# A helical minibinder against a pyridoxamine 5'-phosphate oxidase family protein

The target is a pyridoxamine 5'-phosphate oxidase family protein from the Rhizobium/Agrobacterium group. Its site combines a helical stretch, aromatic side chains on neighbouring strands, and loops rich in proline.

Target sequence: MLVREMTHNECLAVLRDGRLARMACAKDSTPYVVPIYYAYSGNRLYAFSMPGKKLDFLRSNPRACLQVDKSRGDHQWVSVIVDAAFRELPQEDPPGEERLHAWSLLSHHFDWWEPGGLKLQPQPQPLRAASRHIFFALDINALSGREARLGEPERVSPQ

Starting binder, 64 residues in three helices: QSFREKAIRILEQQARETGNPEIRAEYERLIAEIRADPGLSDSETMSAMERVHALTQELFRRQQ

Predicted complex (target, then binder):
């Protein structure tokens, strides 16, 4: 097995193709990690969530670390680490352009679901019912990644 | 271009892009409701879009 550092563009390709990350946040030195679905655009990840612990943590401390991986089978994988800053997209009247953009990007992912998908199924609601979704951006500060491949018998590198 | 016009354009695109007729029908239903209600605010329009996406995710999940 060979493990190498990925280039910046390889990391971006993984983010662009991916939909699920593990997002770590922290408050008062207490870590918390959860799955989150996202959409990539313009050096940002966009997501939404219901109110809860992750948003309490992120509103207290906007530093986030995300992991996105992709299995290629047969012990081959890529893993990308994203250092990012949380930025809430407020509900406004009229709604902000970035919030609409985030919704548009996230709505392309029909094969994903809200974390905790064993809860009550959503039902049609009156046209004027409120939404409790909180939209946010994760502004990317740094990317790094590693790739594992099956290869020839393992060779010892001088470095 | 107003928020309402942008919202309808985006919903129409999502409806065209899905291969799932039930999901398409939900987007088309919302578009019709928005057009039929001139008093619907931009915030109410956005909230309805957020909720219809959750419904379409559930419809997609049931078909897996």
């Amino acid at each position: 097995m060979l493990v190498r550092e990925m280039t910046h563009n390889e990391c971006l390709a993984v983010l662009r193709d991916g939909r699920l990350a593990r997002m770590a946040c922290a408050k008062d030195s207490t870590p918390y990690v959860v799955p989150i679905y996202y959409a990539y655009s313009g050096n940002r990840l966009y997501a939404f969530s219901m109110p809860g612990k992750k948003l309490d943590f992120l509103r207290s401390n906007p530093r986030a670390c995300l992991q996105v991986d992709k299995s290629r089978g047969d012990h081959q994988w890529v893993s990308v680490i994203v250092d990012a800053a949380f930025r809430e997209l407020p509900q406004e009247d009229p709604p902000g352009e970035e919030r609409l953009h985030a919704w548009s990007l996230l709505s392309h992912h029909f094969d994903w679901w809200e974390p905790g998908g064993l809860k009550l199924q959503p039902q049609p609601q009156p046209l004027r019912a409120a939404s409790r979704h909180i939209f946010f951006a994760l502004d990317i500060n740094a990317l790094s990644g590693r790739e594992a491949r099956l290869g020839e018998p393992e060779r010892v590198s001088p470095q | 271009q107003s928020f309402r016009e942008k919202a309808i354009r985006i919903l129409e695109q999502q409806a065209r892009e899905t291969g799932n007729p039930e999901i398409r029908a939900e987007y088309e239903r919302l578009i019709a409701e928005i057009r039929a209600d001139p008093g619907l605010s931009d915030s109410e329009t956005m909230s309805a879009m957020e909720r219809v996406h959750a419904l379409t995710q559930e419809l997609f999940r049931r078909q897996q």

Structures and outcomes here are all computed, so any change in binding is a prediction rather than a measurement. Each step mutates the current lead, meaning the best design so far, and is compared with it.

## Around the target's Trp103 and Arg128

Step 1 puts phenylalanine in place of Tyr27 in the binder's second helix, and the modelled interface is essentially unchanged. Either ring rests against the target's Trp103, which suggests that the hydroxyl contributes little. The starting design remains the current lead.

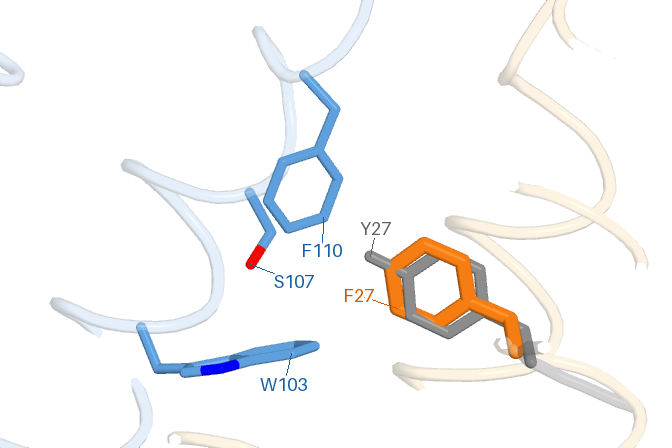
Phenylalanine in place of Tyr27 near the target's Trp103, Ser107 and Phe110, with the old side chain gray, the new one orange and target residues blue. Here and below, any dashes link polar atoms that lie close in one sampled model; the discussion ignores those that don't recur across predictions.

Step 2 combines aspartate in place of both Leu40 and Ser43 with glutamine in place of Arg61. The modelled interface deteriorates sharply, leaving no reliable pose. Leu40, in a binder loop, had lain against the target's Leu127 and Arg128, while the other two residues only grazed the target. Losing that leucine could hurt, as could adding an acid near the target's Glu92 and Asp93.

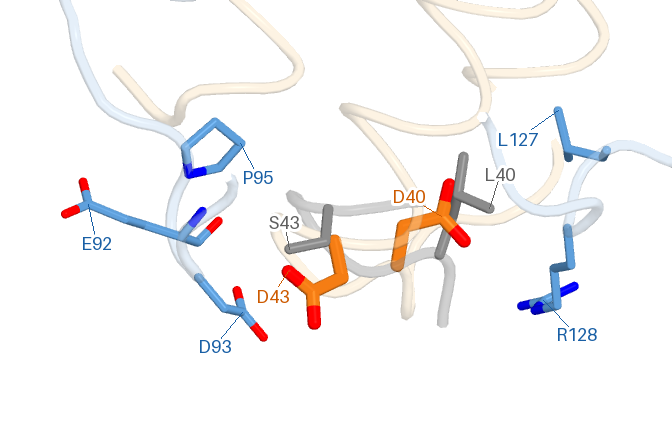
Aspartate in place of Leu40 and Ser43, overlaid on the earlier pose, with the target's Glu92, Asp93, Leu127 and Arg128.

With asparagine in place of Tyr27, isoleucine in place of Met46 and leucine in place of Phe60, step 3 also brings a large deterioration. The binder's placement becomes uncertain. Tyr27 and Met46 had both covered the target's Trp103, and Phe60 had met its Phe110. Shorter side chains may not reach these rings, though the three effects cannot be separated.

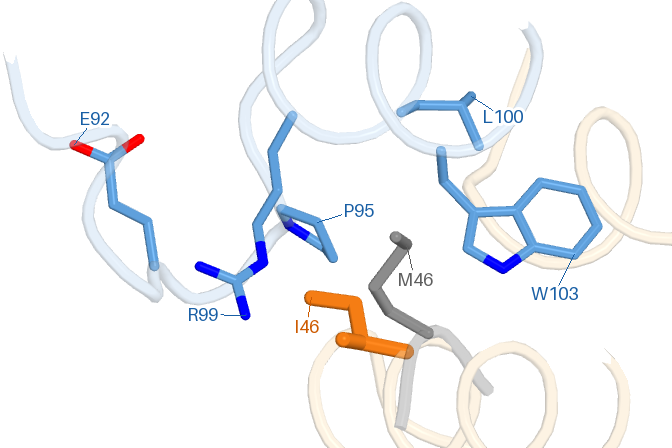
Isoleucine in place of Met46, overlaid on the earlier pose, with the target's Pro95, Arg99, Leu100 and Trp103.

Step 4 tries lysine in place of Glu44, in the third helix, and the modelled interface deteriorates. The glutamate had formed a salt bridge with the target's Arg128, and the variant has no trustworthy pose. Turning attraction into repulsion is the likely cause.

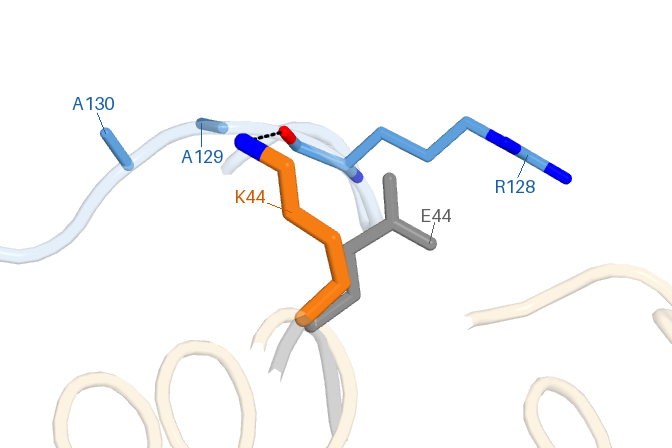
Lysine in place of Glu44, with the target's Arg128, Ala129 and Ala130.

Leucine in place of Met49, in step 5, makes no real difference. Both third-helix side chains sit against the target's Trp103, and the hydrogen bond from the binder's backbone to that residue survives. Nearby contacts rearrange without net benefit, so the current lead keeps methionine.

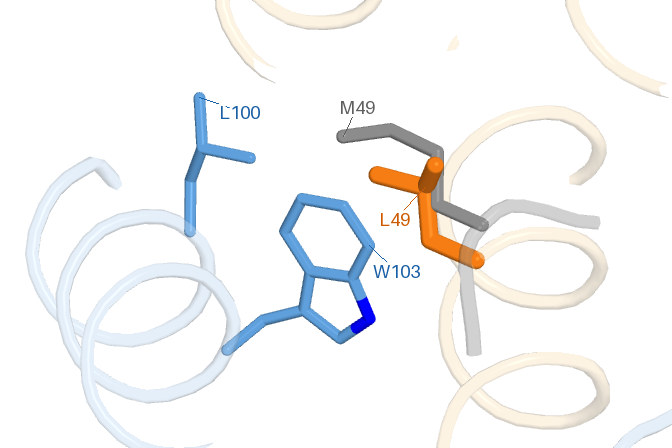
Leucine in place of Met49, with the target's Leu100 and Trp103.

Step 6 puts arginine in place of the same Met49. This time the modelled interface deteriorates, and no dependable pose emerges. Taken with the leucine result, this suggests that the spot beside the target's Trp103 accepts different nonpolar shapes but resists a long, charged side chain.

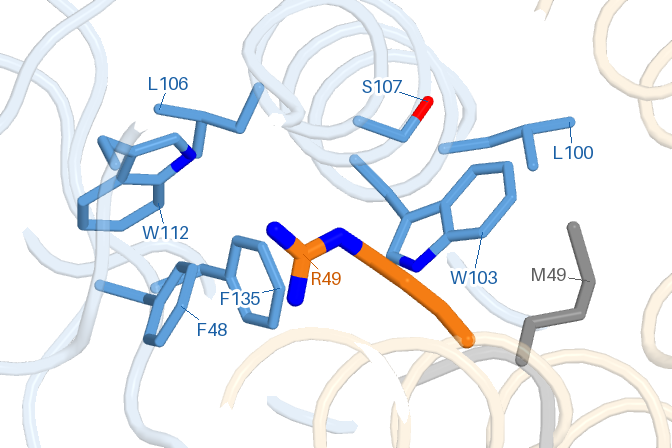
Arginine in place of Met49, overlaid on the earlier pose, with the target's Phe48, Leu100, Trp103 and Leu106.

In step 7, leucine in place of Glu33 leaves the modelled interface about level. This second-helix position touches the target's Leu127 either way. Pairing two leucines sounds attractive, but glutamate's carbon stem may already supply the useful contact. The mutation is not kept.

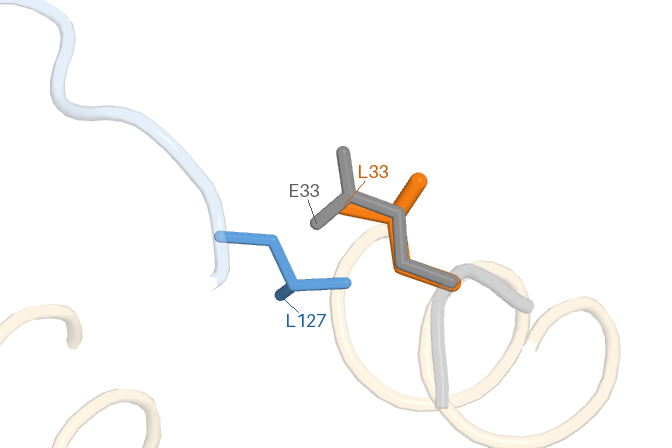
Leucine in place of Glu33, with the target's Leu127.

## The third helix and its neighbours

Step 8 introduces phenylalanine in place of Gln57, and the modelled interface improves. The glutamine had only brushed the target's Phe48 and Phe110, whereas the ring settles against both and against Tyr37, apparently filling an underused aromatic patch. Elsewhere, the binder's Asn20 and Pro21 reach the target's Trp113, and its Glu22 pairs with Lys119. This variant becomes the current lead.

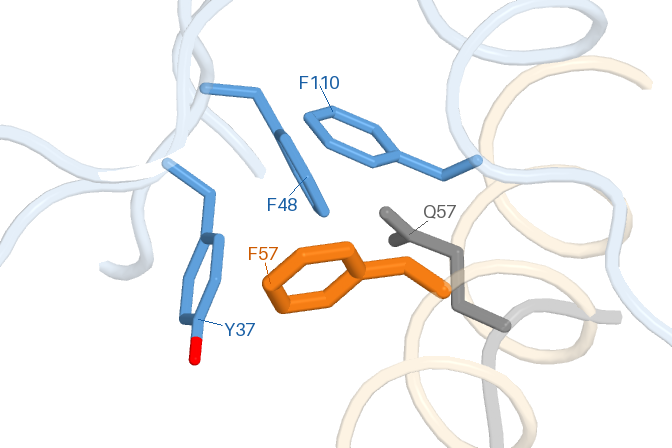
Phenylalanine in place of Gln57, with the old binder overlaid on the new pose and the target's Tyr37, Phe48 and Phe110.

Step 9 brings aspartate in place of Glu44, leucine in place of Met46 and glutamate in place of Leu55. The modelled interface deteriorates badly. Asp44 still touches the target's Arg128 but loses the salt bridge, and Leu46 no longer reaches its Leu100 or Trp103. Glu55 trades nonpolar contact with the target's Leu120 for a hydrogen bond to Gln125. Any of these losses could contribute.

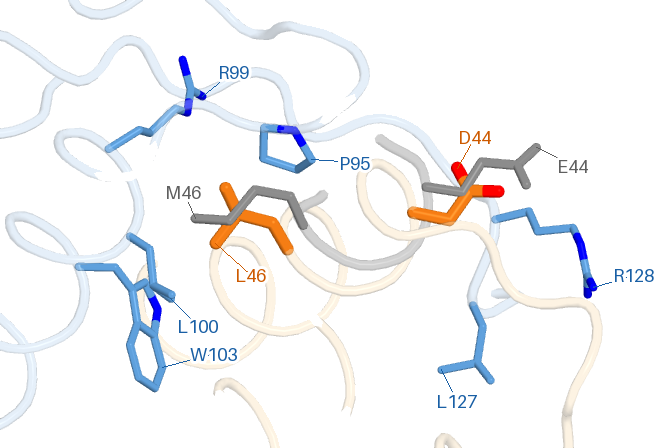
Leucine in place of Met46 and aspartate in place of Glu44, with the target's Pro95, Leu100, Trp103 and Arg128.

In step 10, histidine in place of Tyr27 comes with phenylalanine in place of both Glu33 and Gln63, and the modelled interface deteriorates. His27 does not hold the contact with the target's Trp103. Phe33 still meets the target's Leu127, and Phe63 rests on Leu118, which the glutamine had only skimmed. The pose also shifts and the binder's Glu22 loses its salt bridge, so no single cause stands out.

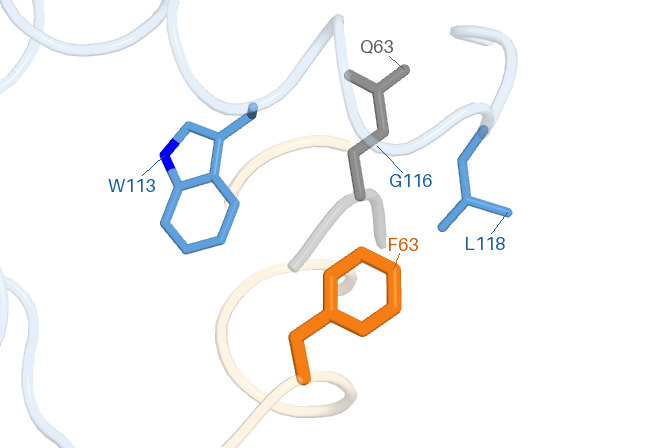
Phenylalanine in place of Gln63, with the old binder overlaid on the new pose and the target's Trp113, Gly116 and Leu118.

Step 11 has histidine in place of Gln14, tyrosine in place of Glu22 and arginine in place of Glu50. The deterioration is severe, and the pose becomes unreliable. Gln14 had hydrogen-bonded to the backbone of the target's Ser104, while Glu22 and Glu50 had formed salt bridges with its Lys119 and Arg99, respectively. Placing a positive charge near Arg99 is one plausible problem.

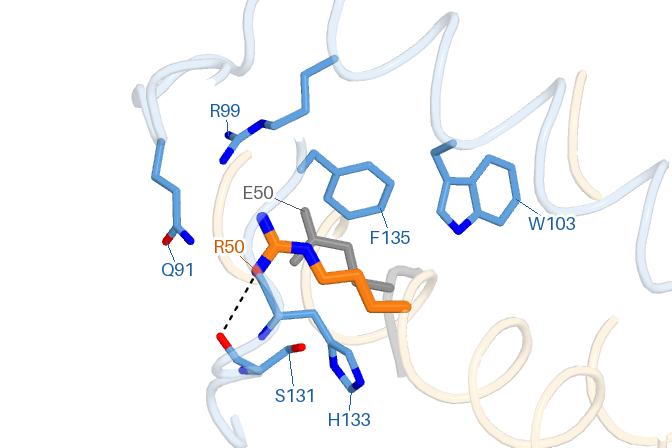
Arginine in place of Glu50, with the target's Arg99, Ser131, His133 and Phe135.

The modelled interface holds steady in step 12, with arginine in place of Glu26. Both second-helix side chains only graze the target near Pro122, which may explain why reversing the charge matters so little. The current lead retains glutamate.

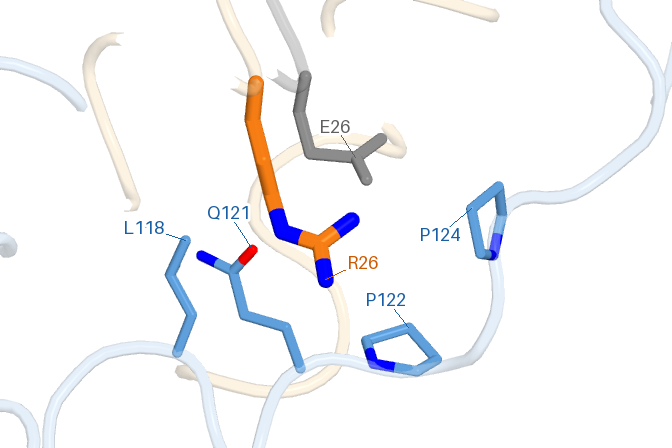
Arginine in place of Glu26, with the target's Gln121 and Pro122.

Step 13 places arginine at Glu44, aspartate at His53 and leucine at Phe60. The modelled interface deteriorates steeply, with no convincing pose. Arg44 repeats the charge reversal beside the target's Arg128. His53 had nestled among the target's Phe48, Trp103, Leu106 and Phe135 while hydrogen-bonding to Ser107, surroundings probably hostile to an acid. Leu60 also removes a ring from the target's Tyr37 and Phe110.

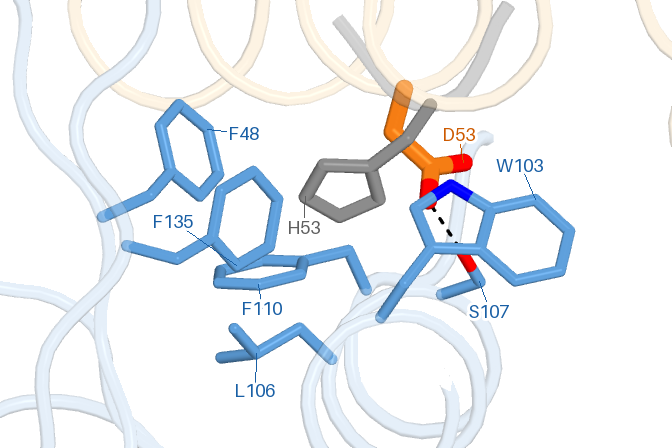
Aspartate in place of His53, with the target's Phe48, Trp103, Leu106, Ser107 and Phe135.

## The target's helix and flanking loops

With methionine in place of Gln14, phenylalanine in place of Met46 and aspartate in place of Ser47, step 14 improves the modelled interface. Met14, in the first helix, gives up a hydrogen bond but lies across the target's Trp103, Ser107 and His108. Phe46 keeps the methionine's partners and adds the target's Phe135, while Asp47 hydrogen-bonds to the backbone of its Ser131. Broader packing and the new bond could both help, and all three mutations enter the current lead.

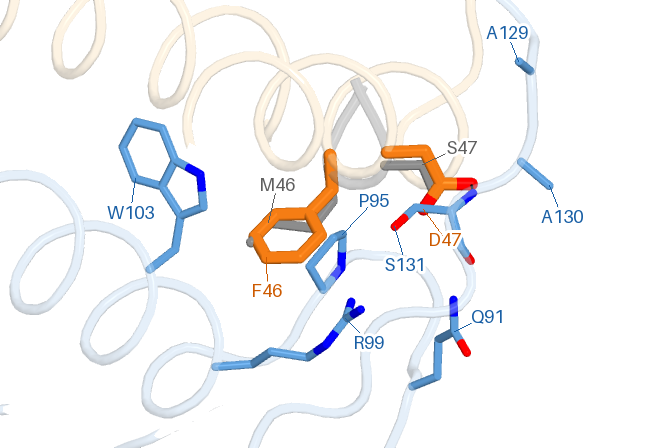
Phenylalanine in place of Met46 and aspartate in place of Ser47, with the target's Pro95, Arg99, Trp103, Ala130 and Ser131.

Step 15 tests glutamine in place of Asp37, in a binder loop, and the modelled interface deteriorates. The salt bridge to the target's Arg128 becomes a hydrogen bond, and contact with its Leu127 disappears. As at binder position 44, negative charge appears to matter here.

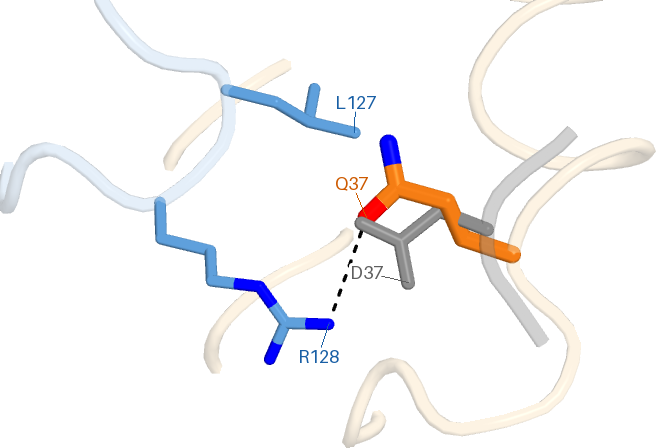
Glutamine in place of Asp37, with the target's Leu127 and Arg128.

A large deterioration follows in step 16, from asparagine in place of Pro21, tryptophan in place of Arg51 and isoleucine in place of Phe60. Asn21 lets go of the target's Trp113, and Ile60 keeps Phe110 but loses Arg19 and Tyr37. Trp51 spreads across the target's loop, moving its backbone hydrogen bonds from Pro126 and Leu127 to Ala129 and Ala130. That broader contact does not rescue the combination.

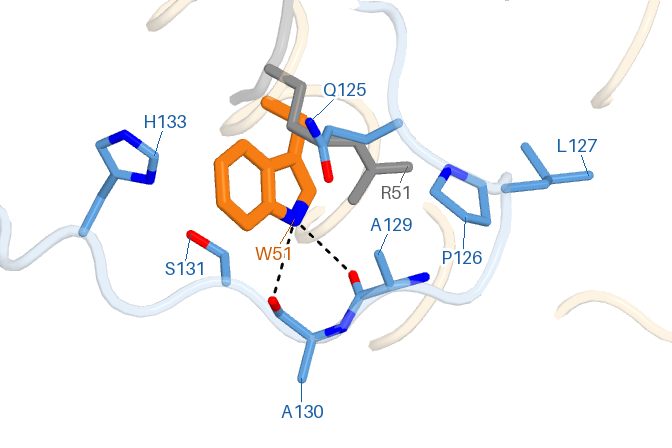
Tryptophan in place of Arg51, with the target's loop residues Gln125, Pro126, Leu127, Ala129 and Ala130.

Step 17 puts glutamate in place of Gln63, near the binder's C-terminus, and the modelled interface deteriorates. Contact with the target's Trp112 and Leu118 persists, and a hydrogen bond to the Leu118 backbone even appears. However, the new charge sits close to the target's Glu114, and repulsion probably outweighs that gain.

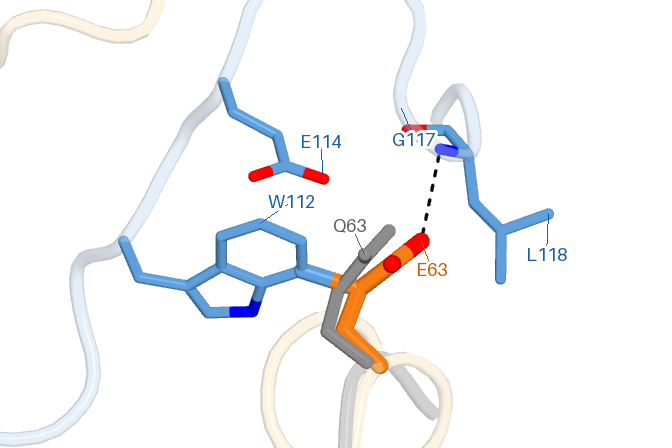
Glutamate in place of Gln63, with the target's Trp112, Glu114 and Leu118.

Threonine in place of Glu50, in step 18, improves the modelled interface and gives a new current lead. By this stage Glu50 no longer pairs with the target's Arg99. Threonine keeps the contacts with the target's Ser131, His133 and Phe135, although the hydrogen bond to His133 goes. The contacts do not clearly explain the gain, but a small neutral side chain may be easier to bury there.

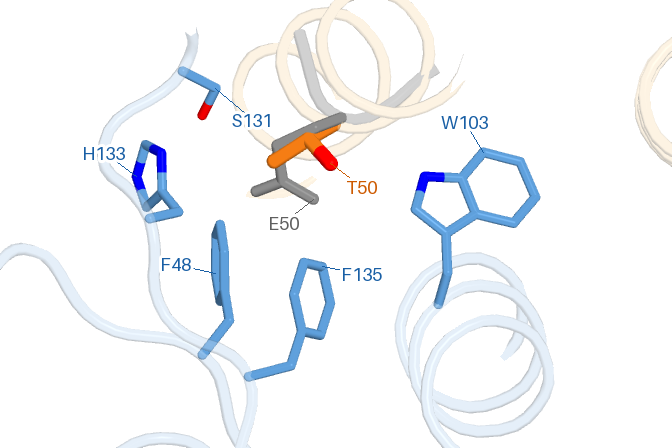
Threonine in place of Glu50, with the target's Ser131, His133 and Phe135.

## What this target wants from a binder

The best design overall comes from step 18 and carries Met14, Phe46, Asp47, Thr50 and Phe57. Its interface is confidently modelled and is predicted to be far better than the starting one.

Final binder: QSFREKAIRILEQMARETGNPEIRAEYERLIAEIRADPGLSDSETFDAMTRVHALTFELFRRQQ

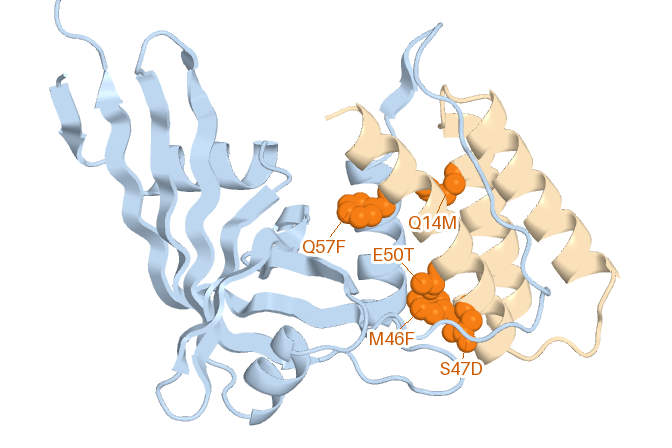
The whole final complex, with the target pale blue, the binder pale orange and side chains that differ from the start as orange spheres.

The predictions favor broad, largely nonpolar coverage of the target's Trp103, supplied by the binder's Ile10, Leu11, Met14, Tyr27, Phe46, Met49 and His53. Phenylalanine serves equally well at position 27, as does leucine at 49. They also favor aromatic rings against the target's Tyr37, Phe48 and Phe110. The evidence is direct for the binder's Phe57 and only suggestive for Phe46 and Phe60, which never change alone.

Along the target's long loop, the predictions favor acids at binder positions 37 and 44 facing Arg128, and a small neutral residue such as threonine at 50. The binder's Asp47 and Arg51 hydrogen-bond to that loop's backbone, though their individual value is untested. Binder positions 26 and 33 look tolerant.

The predictions argue against removing the acids facing the target's Arg128, putting arginine at binder position 49, and adding negative charge near the target's Glu114. Smaller side chains at binder positions 46 and 60, or an acid at 53, deserve caution too, since every combination containing them fares much worse.